Nanobody recognition of CdiIo1

The target was CdiIo1, a protein from Pseudomonadota; the sequence used may represent a single domain. Its binding site lay across a set of β-strands and the adjoining loops, where aromatic and aliphatic side chains were interspersed with charged ones.

Target sequence: MFDFEDEKPICLELCCLDRSNSPPAVIVKNPVWESISEGIRKVYKFGGFVRLSVNEPQSSLVRELSMDSLPGRFKLAVLTSSPNPKEEYLEWWESGGSHFRGGVRFGDDEFDSRAVCADISIAEAVFKELYETGGLDVGLAQMRSPWNPKL

Starting nanobody (VHH) sequence: QLQLQESGPGLVKPSETLSLTCTVSGGLFWLMSIYWGWIRQPPGKGLEWIGDILVNGRTRYNPSLENRVTISVDTSKNQFSLKLSSVTAADTAVYYCARGNIYGPGGLLGGVRGQGTLVTVSS

Folding the sequences together gives this model.
Amino acid sequence: MFDFEDEKPICLELCCLDRSNSPPAVIVKNPVWESISEGIRKVYKFGGFVRLSVNEPQSSLVRELSMDSLPGRFKLAVLTSSPNPKEEYLEWWESGGSHFRGGVRFGDDEFDSRAVCADISIAEAVFKELYETGGLDVGLAQMRSPWNPKL
Amino acid sequence: QLQLQESGPGLVKPSETLSLTCTVSGGLFWLMSIYWGWIRQPPGKGLEWIGDILVNGRTRYNPSLENRVTISVDTSKNQFSLKLSSVTAADTAVYYCARGNIYGPGGLLGGVRGQGTLVTVSS
């Protein structure tokens, strides 16, 4: 059985800066998956960022998915169109039930170690969901507001 | 070492647009968890938050100023800027650019800031 919906096309934009190269960032409208995947692998290796924005539909809750990476570790974040200010910025955290283990350095800042990821497959899965669907459902289950942390 | 430096005209005529740029050096400018922004101190008064921006362009503005304020970011130059339109003598102040962590107490006011630049609004 097929469900067909008469929806606007999903329009995405990739913005990627790979620290193995000098600026500027590379911008690709309506990227193919291979461009996103290559960006993820490069920034995971060299540092930099990958950002995937939803240009259409404008009704999408998820506006942008971002991977900020140093070699071998990264942070994932989502910007949303939520009217609640505490939900405008969400970030990936490791699975629930984790204890606070202190902070880790990430550039000039210190973050809760549970919000810094080393598993590139997590980044790939979240970006793949956004690419394929124009949104995040499973990916958002591991995101939380930094202003409403849980144990 | 992370440094922020304000630049722009020190004298602006009434009704014109105040325009400042902050140049950031010595740090990771592109992190999504960092607010870059502007605060000011009018003569004899306390600090006033003007607004801030994430590097993807998402802004927040002080509601008392929001109809006159534009903050923008240029990641290729490690710069962000302030434009304040329709200025009056009440906008005379020392203007600071600043950096805040979304986790940090005090937000932008509790973060690192530049040395400040006096902007005088005068005929």
């Amino acid at each position: 059985m097929f469900d067909f919906e008469d929806e606007k096309p999903i329009c995405l934009e990739l913005c990627c800066l790979d620290r193995s190269n000098s600026p500027p960032a590379v911008i690709v409208k309506n990227p193919v998956w291979e461009s996103i995947s290559e960006g993820i692998r490069k920034v995971y290796k060299f540092g930099g960022f990958v950002r995937l924005s939803v240009n259409e539909p404008q009704s999408s809750l998820v506006r942008e998915l971002s991977m900020d990476s140093l070699p071998g570790r990264f942070k994932l974040a989502v910007l949303t169109s939520s009217p609640n200010p505490k939900e405008e910025y969400l970030e990936w955290w490791e699975s629930g039930g984790s204890h606070f283990r202190g902070g880790v350095r990430f550039g000039d800042d210190e973050f809760d170690s549970r919000a810094v990821c080393a598993d590139i497959s997590i980044a790939e899965a979240v970006f793949k969901e956004l690419y394929e669907t124009g949104g995040l459902d499973v990916g958002l289950a591991q995101m939380r507001s930094p202003w409403n942390p849980k144990l | 070492q992370l440094q922020l430096q304000e630049s722009g005209p020190g004298l602006v005529k009434p009704s014109e647009t105040l325009s400042l740029t902050c140049t950031v050096s010595g740090g990771l400018f592109w992190l999504m968890s960092i607010y870059w922004g502007w605060i000011r101190q009018p003569p004899g008064k306390g600090l006033e938050w003007i607004g801030d921006i994430l590097v993807n362009g998402r802004t927040r503005y002080n509601p008392s100023l929001e109809n006159r304020v534009t903050i923008s970011v240029d990641t290729s130059k490690n710069q962000f800027s302030l434009k304040l339109s329709s200025v009056t003598a009440a906008d005379t102040a020392v203007y600071y650019c600043a950096r805040g962590n979304i986790y940090g107490p005090g937000g932008l006011l509790g973060g690192v800031r530049g040395q400040g630049t006096l902007v005088t609004v005068s005929s």

None of these nanobodies was made or assayed, and both the structures and the effects on binding are computed. Residues are numbered sequentially along each chain, without an antibody numbering scheme. Each round altered the current lead, initially the starting nanobody, and was judged against it.

1. Ser33 to Asn in CDR1, together with Ile102 to Val in CDR3, gave a poorer predicted binder. In the starting design, Ser33 lay against the target's Phe111, while Ile102 touched target Tyr89, Pro146 and Trp147 and hydrogen-bonded to Trp147 through its backbone. The variant could not be placed reliably on the target, and neither change could be blamed individually. The pair was set aside.

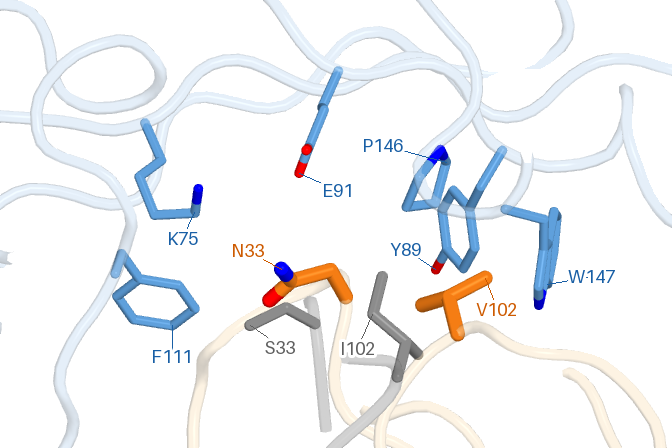
Ser33 to Asn and Ile102 to Val near target Tyr89, Phe111, Pro146 and Trp147, with old side chains gray, new ones orange and target residues blue. The close-ups each come from a single predicted structure, whose polar contacts are dashed; only those that persist from model to model count as bonds in the text.

2. Tyr103 to Arg in CDR3 left predicted affinity about the same. The tyrosine had hydrogen-bonded to target Glu91 and rested against Glu91, Phe111 and Pro146, whereas arginine kept only the Phe111 contact. The contacts did not explain why these losses cost so little. Tyr103 was retained.

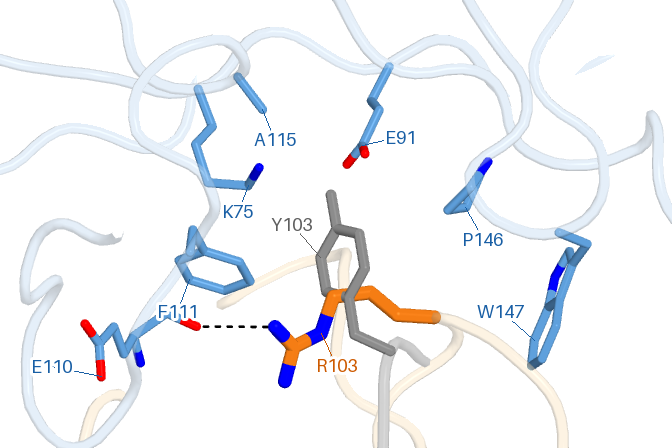
Tyr103 to Arg, shown with target Lys75, Glu91, Phe111 and Pro146.

3. With Leu54 to Arg in CDR2, predicted affinity rose. Leucine had only grazed the target's Leu79, but the longer arginine lay against target Tyr89, plausibly because a flat guanidinium group suits an aromatic ring. In the binder's CDR1, Gly27 also gained a backbone hydrogen bond to target Asp108, and Leu28 met target Phe106. This variant became the current lead.

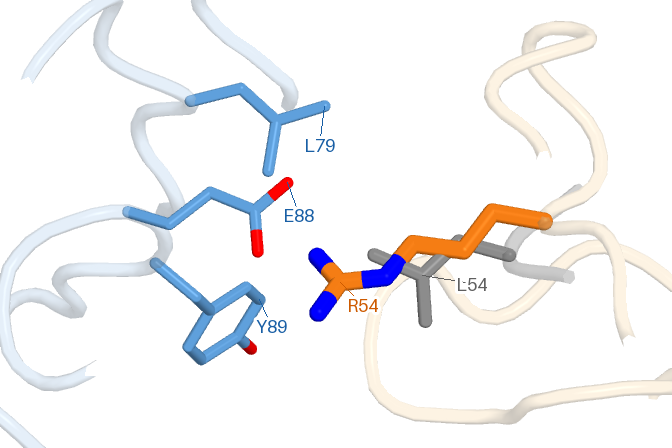
Leu54 to Arg, shown with target Leu79, Glu88 and Tyr89.

4. Arg54 to Lys was predicted to impair binding severely. Arginine had rested on target Tyr89, while the lysine variant yielded no dependable model of the complex. Since both residues are cationic, charge alone seemed insufficient here, and the shape or reach of arginine probably mattered. Arg54 stayed.

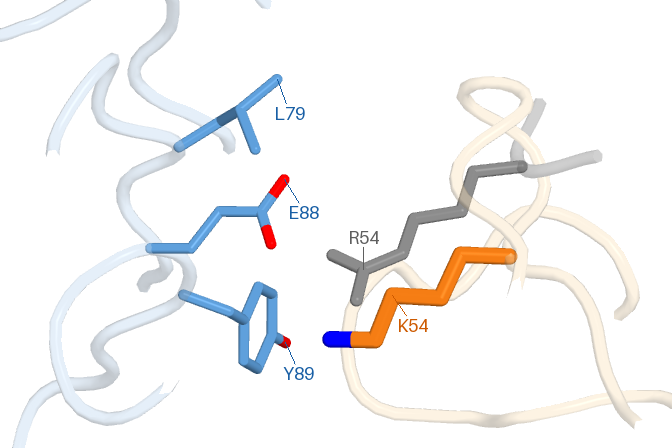
Arg54 to Lys beside target Leu79, Glu88 and Tyr89.

5. Ile102 to Val, this time alone, was expected to enhance affinity. In the current lead, isoleucine touched target Tyr89, Pro146 and Trp147. Valine kept the first two contacts and replaced packing against Trp147 with a backbone hydrogen bond to it, while the binder's Arg54 gained a salt bridge to target Glu88. The smaller side chain may have let the loop settle more comfortably, and it was carried forward. This cast suspicion on Asn33 in round 1, although the background there also differed at position 54.

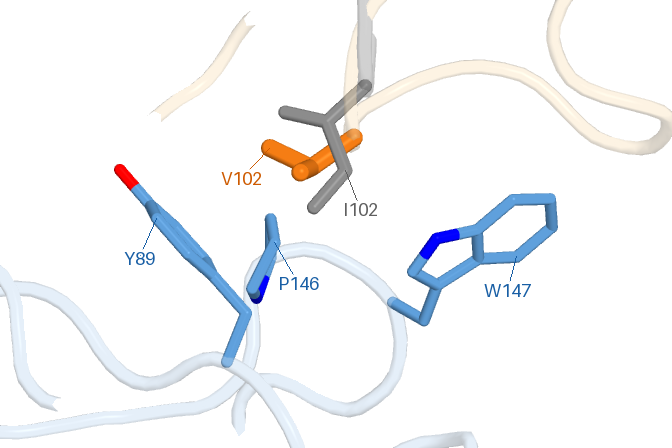
Ile102 to Val among target Tyr89, Pro146 and Trp147.

6. Predicted affinity fell with Arg99 to Lys in CDR3. Both residues formed a salt bridge to target Asp109, but contacts disappeared elsewhere: the binder's Leu2 lost its backbone hydrogen bond to target Asp108, and Met32 and Ser33 parted from target Ser66 and Tyr89, respectively. The shorter lysine may have preserved the ion pair at the price of shifting the binder. Arg99 was kept.

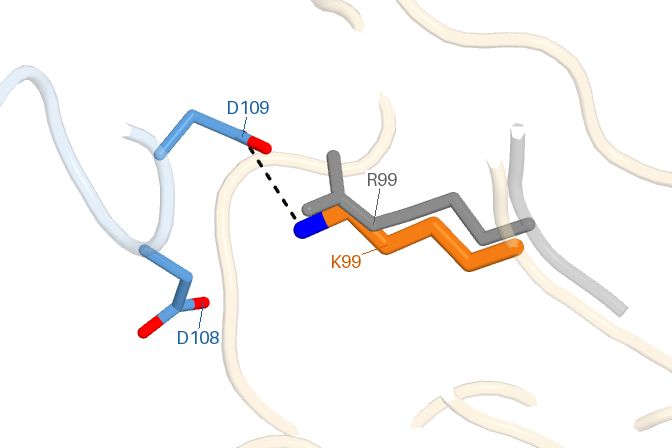
Arg99 to Lys beside target Asp108 and Asp109.

7. Ile34 to Leu in CDR1 produced a better predicted binder. Isoleucine had made only glancing contact with target Asp109, and leucine had no persistent contact with the target at all. The interface therefore offered no explanation, though an effect on the nanobody's own packing was possible. Leu34 joined the current lead.

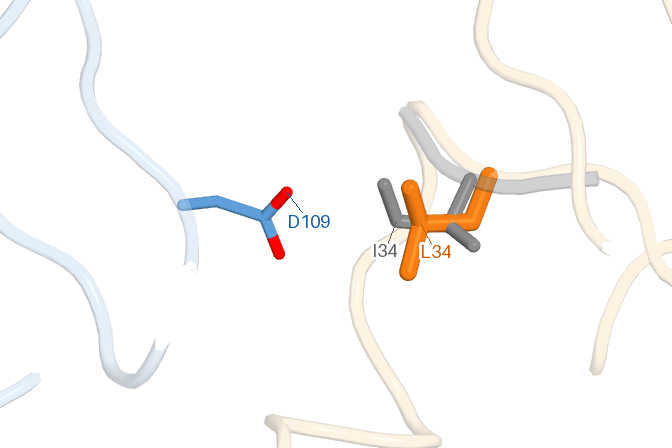
Ile34 to Leu, shown with target Asp109.

8. The variant combining Met32 to Ser in CDR1 with Gly104 to Glu in CDR3 was predicted to bind better. Methionine had lain against target Arg51, Ser66 and Leu79. Serine instead hydrogen-bonded to target Ser66, Asp68 and Tyr89, while preserving the backbone bond to Asp68. Position 104 only brushed target Trp147, before and after. The binder's framework Ser76 gained contact with target Pro24, and Arg54 lost its salt bridge to target Glu88. A small hydroxyl side chain seemed well matched to these polar strand residues, but neither change was tried alone, so the gain belonged to the pair. Both were carried forward.

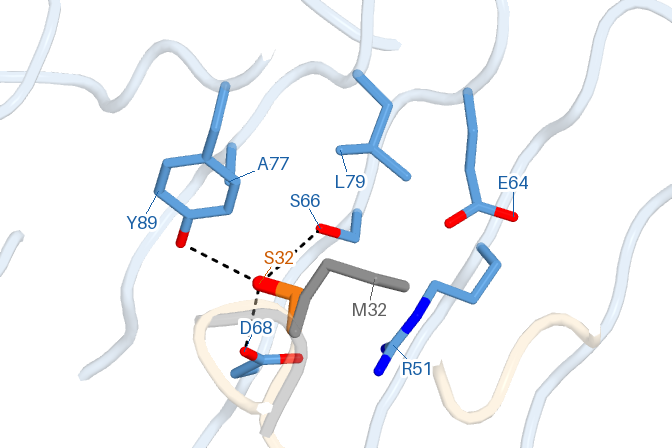
Met32 to Ser among target Arg51, Ser66, Asp68, Leu79 and Tyr89.

9. Ser33 to Gly in CDR1 made little difference to predicted affinity. Serine had rested against target Tyr89, and glycine formed a backbone hydrogen bond to the same residue. One interaction may have offset the other, suggesting that the side chain was dispensable. The current lead kept Ser33.

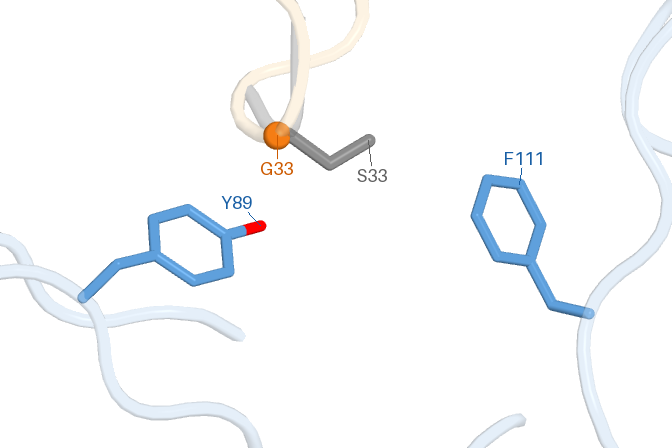
Ser33 to Gly beside target Tyr89 and Phe111.

10. After Pro105 to Arg in CDR3, predicted binding was essentially unchanged. Either residue lay against the target's Trp147, which suggested that this loop tryptophan could accept quite different neighbours. The change was not adopted.

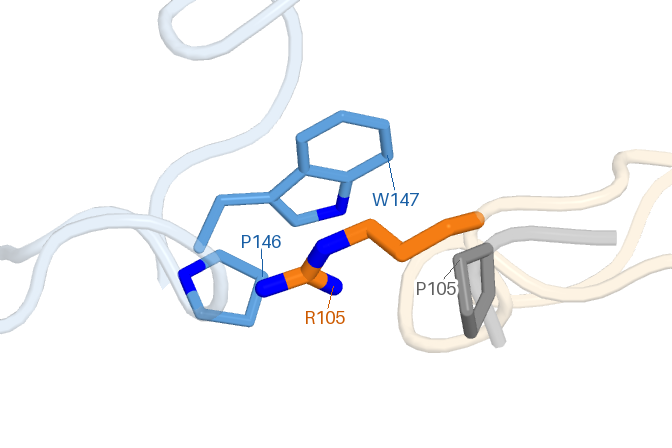
Pro105 to Arg beside target Pro146 and Trp147.

11. Arg58 to Asn in CDR2 gave a comparable predicted binder. The salt bridge to target Glu88 gave way to a marginal contact with target Leu79, and the binder's Ser76 left target Pro24. The ion pair apparently contributed little overall, as can happen when water competes for the charges. Arg58 remained in place.

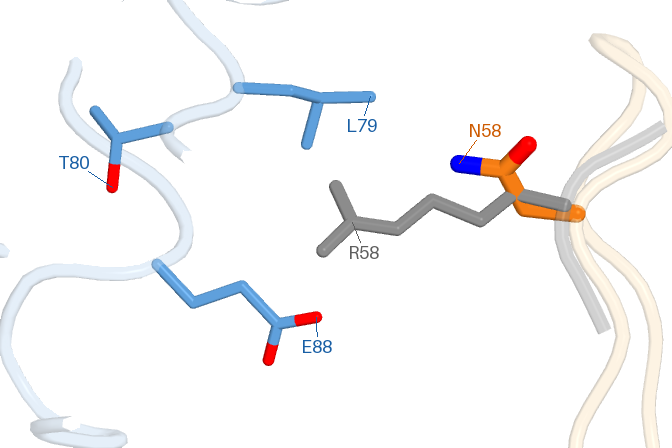
Arg58 to Asn, shown with target Leu79, Thr80 and Glu88.

12. Leu31 to Lys in CDR1 was expected to reduce affinity sharply. Leucine had nestled among target Asp68, Phe106, Asp109 and Phe111, and lysine exchanged that packing for salt bridges to Asp108 and Asp109. The binder also lost the backbone hydrogen bonds from Leu2 and Gly27 to target Asp108, and the contact of Leu28 with target Phe106. The new ion pairs apparently could not repay the loss of nonpolar packing and neighbouring bonds. Leu31 was retained.

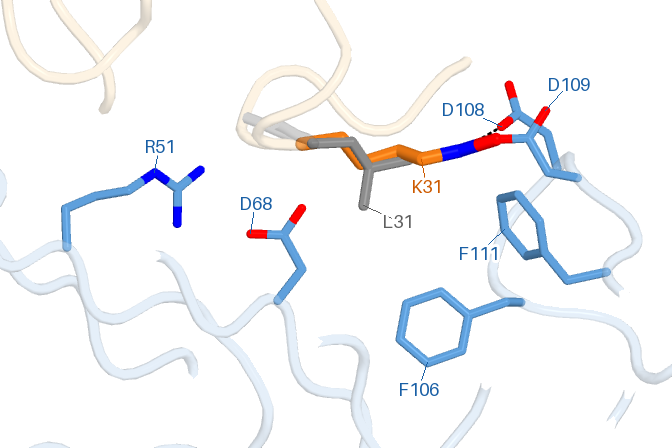
Leu31 to Lys among target Asp68, Phe106, Asp108, Asp109 and Phe111.

13. Tyr103 to Phe in CDR3 yielded a far poorer predicted binder. In the current lead, tyrosine hydrogen-bonded to target Lys75 and Glu91. Phenylalanine made neither bond; it still touched target Glu91 and Pro146 but met Tyr89 in place of Phe111. The binder's Ser76 also lost contact with target Pro24. Given that arginine had been tolerated in an earlier lead, this position may have favored a polar tip or contact with Phe111, both common to tyrosine and arginine. Tyr103 stayed.

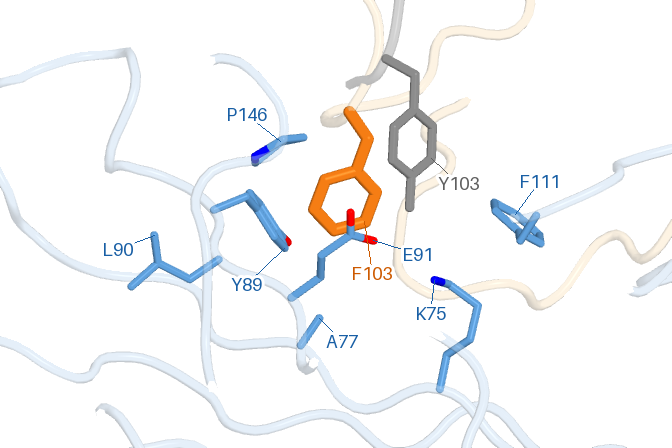
Tyr103 to Phe among target Lys75, Tyr89, Glu91, Phe111 and Pro146.

14. Gly27 to Asn in CDR1 and Arg60 to Asn in CDR2 were together predicted to impair binding. The backbone hydrogen bond from Gly27 to target Asp108 vanished, leaving Asn27 only skimming Asp108 and Asp109. Arg60 had scarcely reached target Glu88, and Asn60 made no lasting contact. The lost bond was a plausible cause, but the two changes were not separated. Neither was kept.

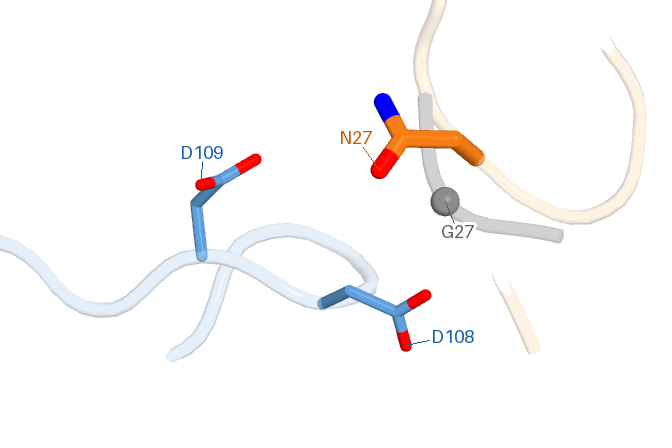
Gly27 to Asn beside target Asp108 and Asp109.

15. With Ser33 to Phe in CDR1, predicted affinity fell steeply. Serine had touched target Tyr89, and the ring additionally reached target Lys75 and Phe111. However, the binder's Leu2 and Gly27 lost their backbone bonds to target Asp108, and Leu28 separated from target Phe106. The bulk probably displaced CDR1, a reading consistent with the tolerance of glycine and the doubt over asparagine. The change was discarded.

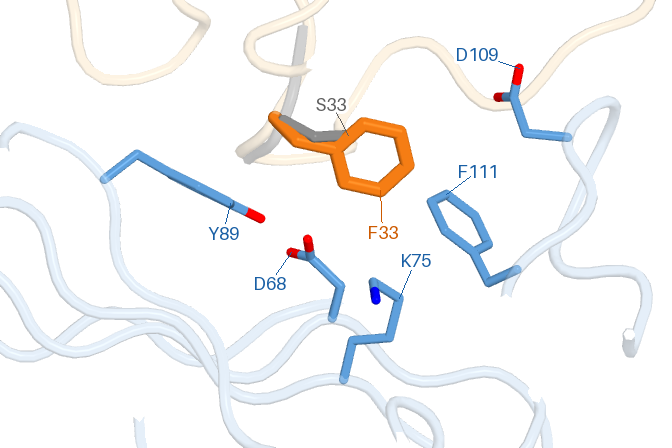
Ser33 to Phe among target Asp68, Lys75, Tyr89, Asp109 and Phe111.

The best design overall was the lead from round 8, which was predicted to bind far better than the starting nanobody. It carried Met32 to Ser, Ile34 to Leu, Leu54 to Arg, Ile102 to Val and Gly104 to Glu, and its interface was modelled with confidence.

Final sequence: QLQLQESGPGLVKPSETLSLTCTVSGGLFWLSSLYWGWIRQPPGKGLEWIGDIRVNGRTRYNPSLENRVTISVDTSKNQFSLKLSSVTAADTAVYYCARGNVYEPGGLLGGVRGQGTLVTVSS

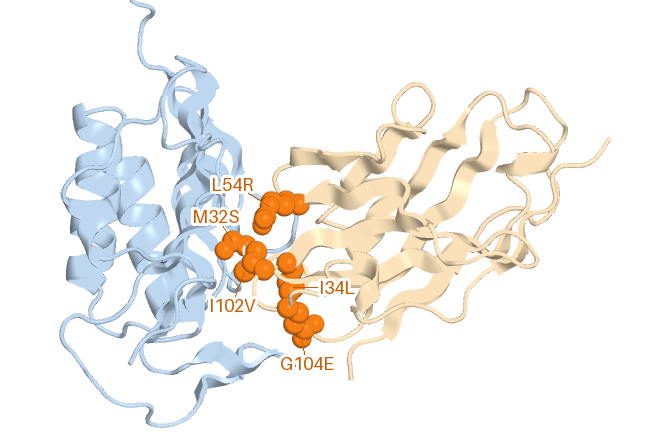
The whole final complex, with the target pale blue, the binder pale orange and the side chains that differ from the start as orange spheres.

Against CdiIo1, the predictions favored a closely fitted CDR1. Gly27, with framework Leu2, offered backbone hydrogen bonds to target Asp108, and a nonpolar Leu31 lay against target Phe106 and Phe111. Trp30, never varied, covered target Gly48, Phe49 and Asp68. A small polar Ser32, favored in combination with Glu104, bonded to target Ser66, Asp68 and Tyr89. Position 33 was best kept small, and leucine was preferred to isoleucine at 34.

In CDR2 the preference was for arginine at 54, which rested on target Leu79 in the final model. In CDR3 it was for arginine at 99 opposite target Asp109, a compact valine at 102 against target Tyr89 and Pro146, and a large, polar-tipped residue at 103, where tyrosine reached target Lys75 and Glu91. Positions 58 and 105 tolerated the replacements tried. The predictions argued against lysine in place of Arg54 or Arg99, a positive charge at 31, bulk at 33, phenylalanine at 103, and the paired asparagines at 27 and 60.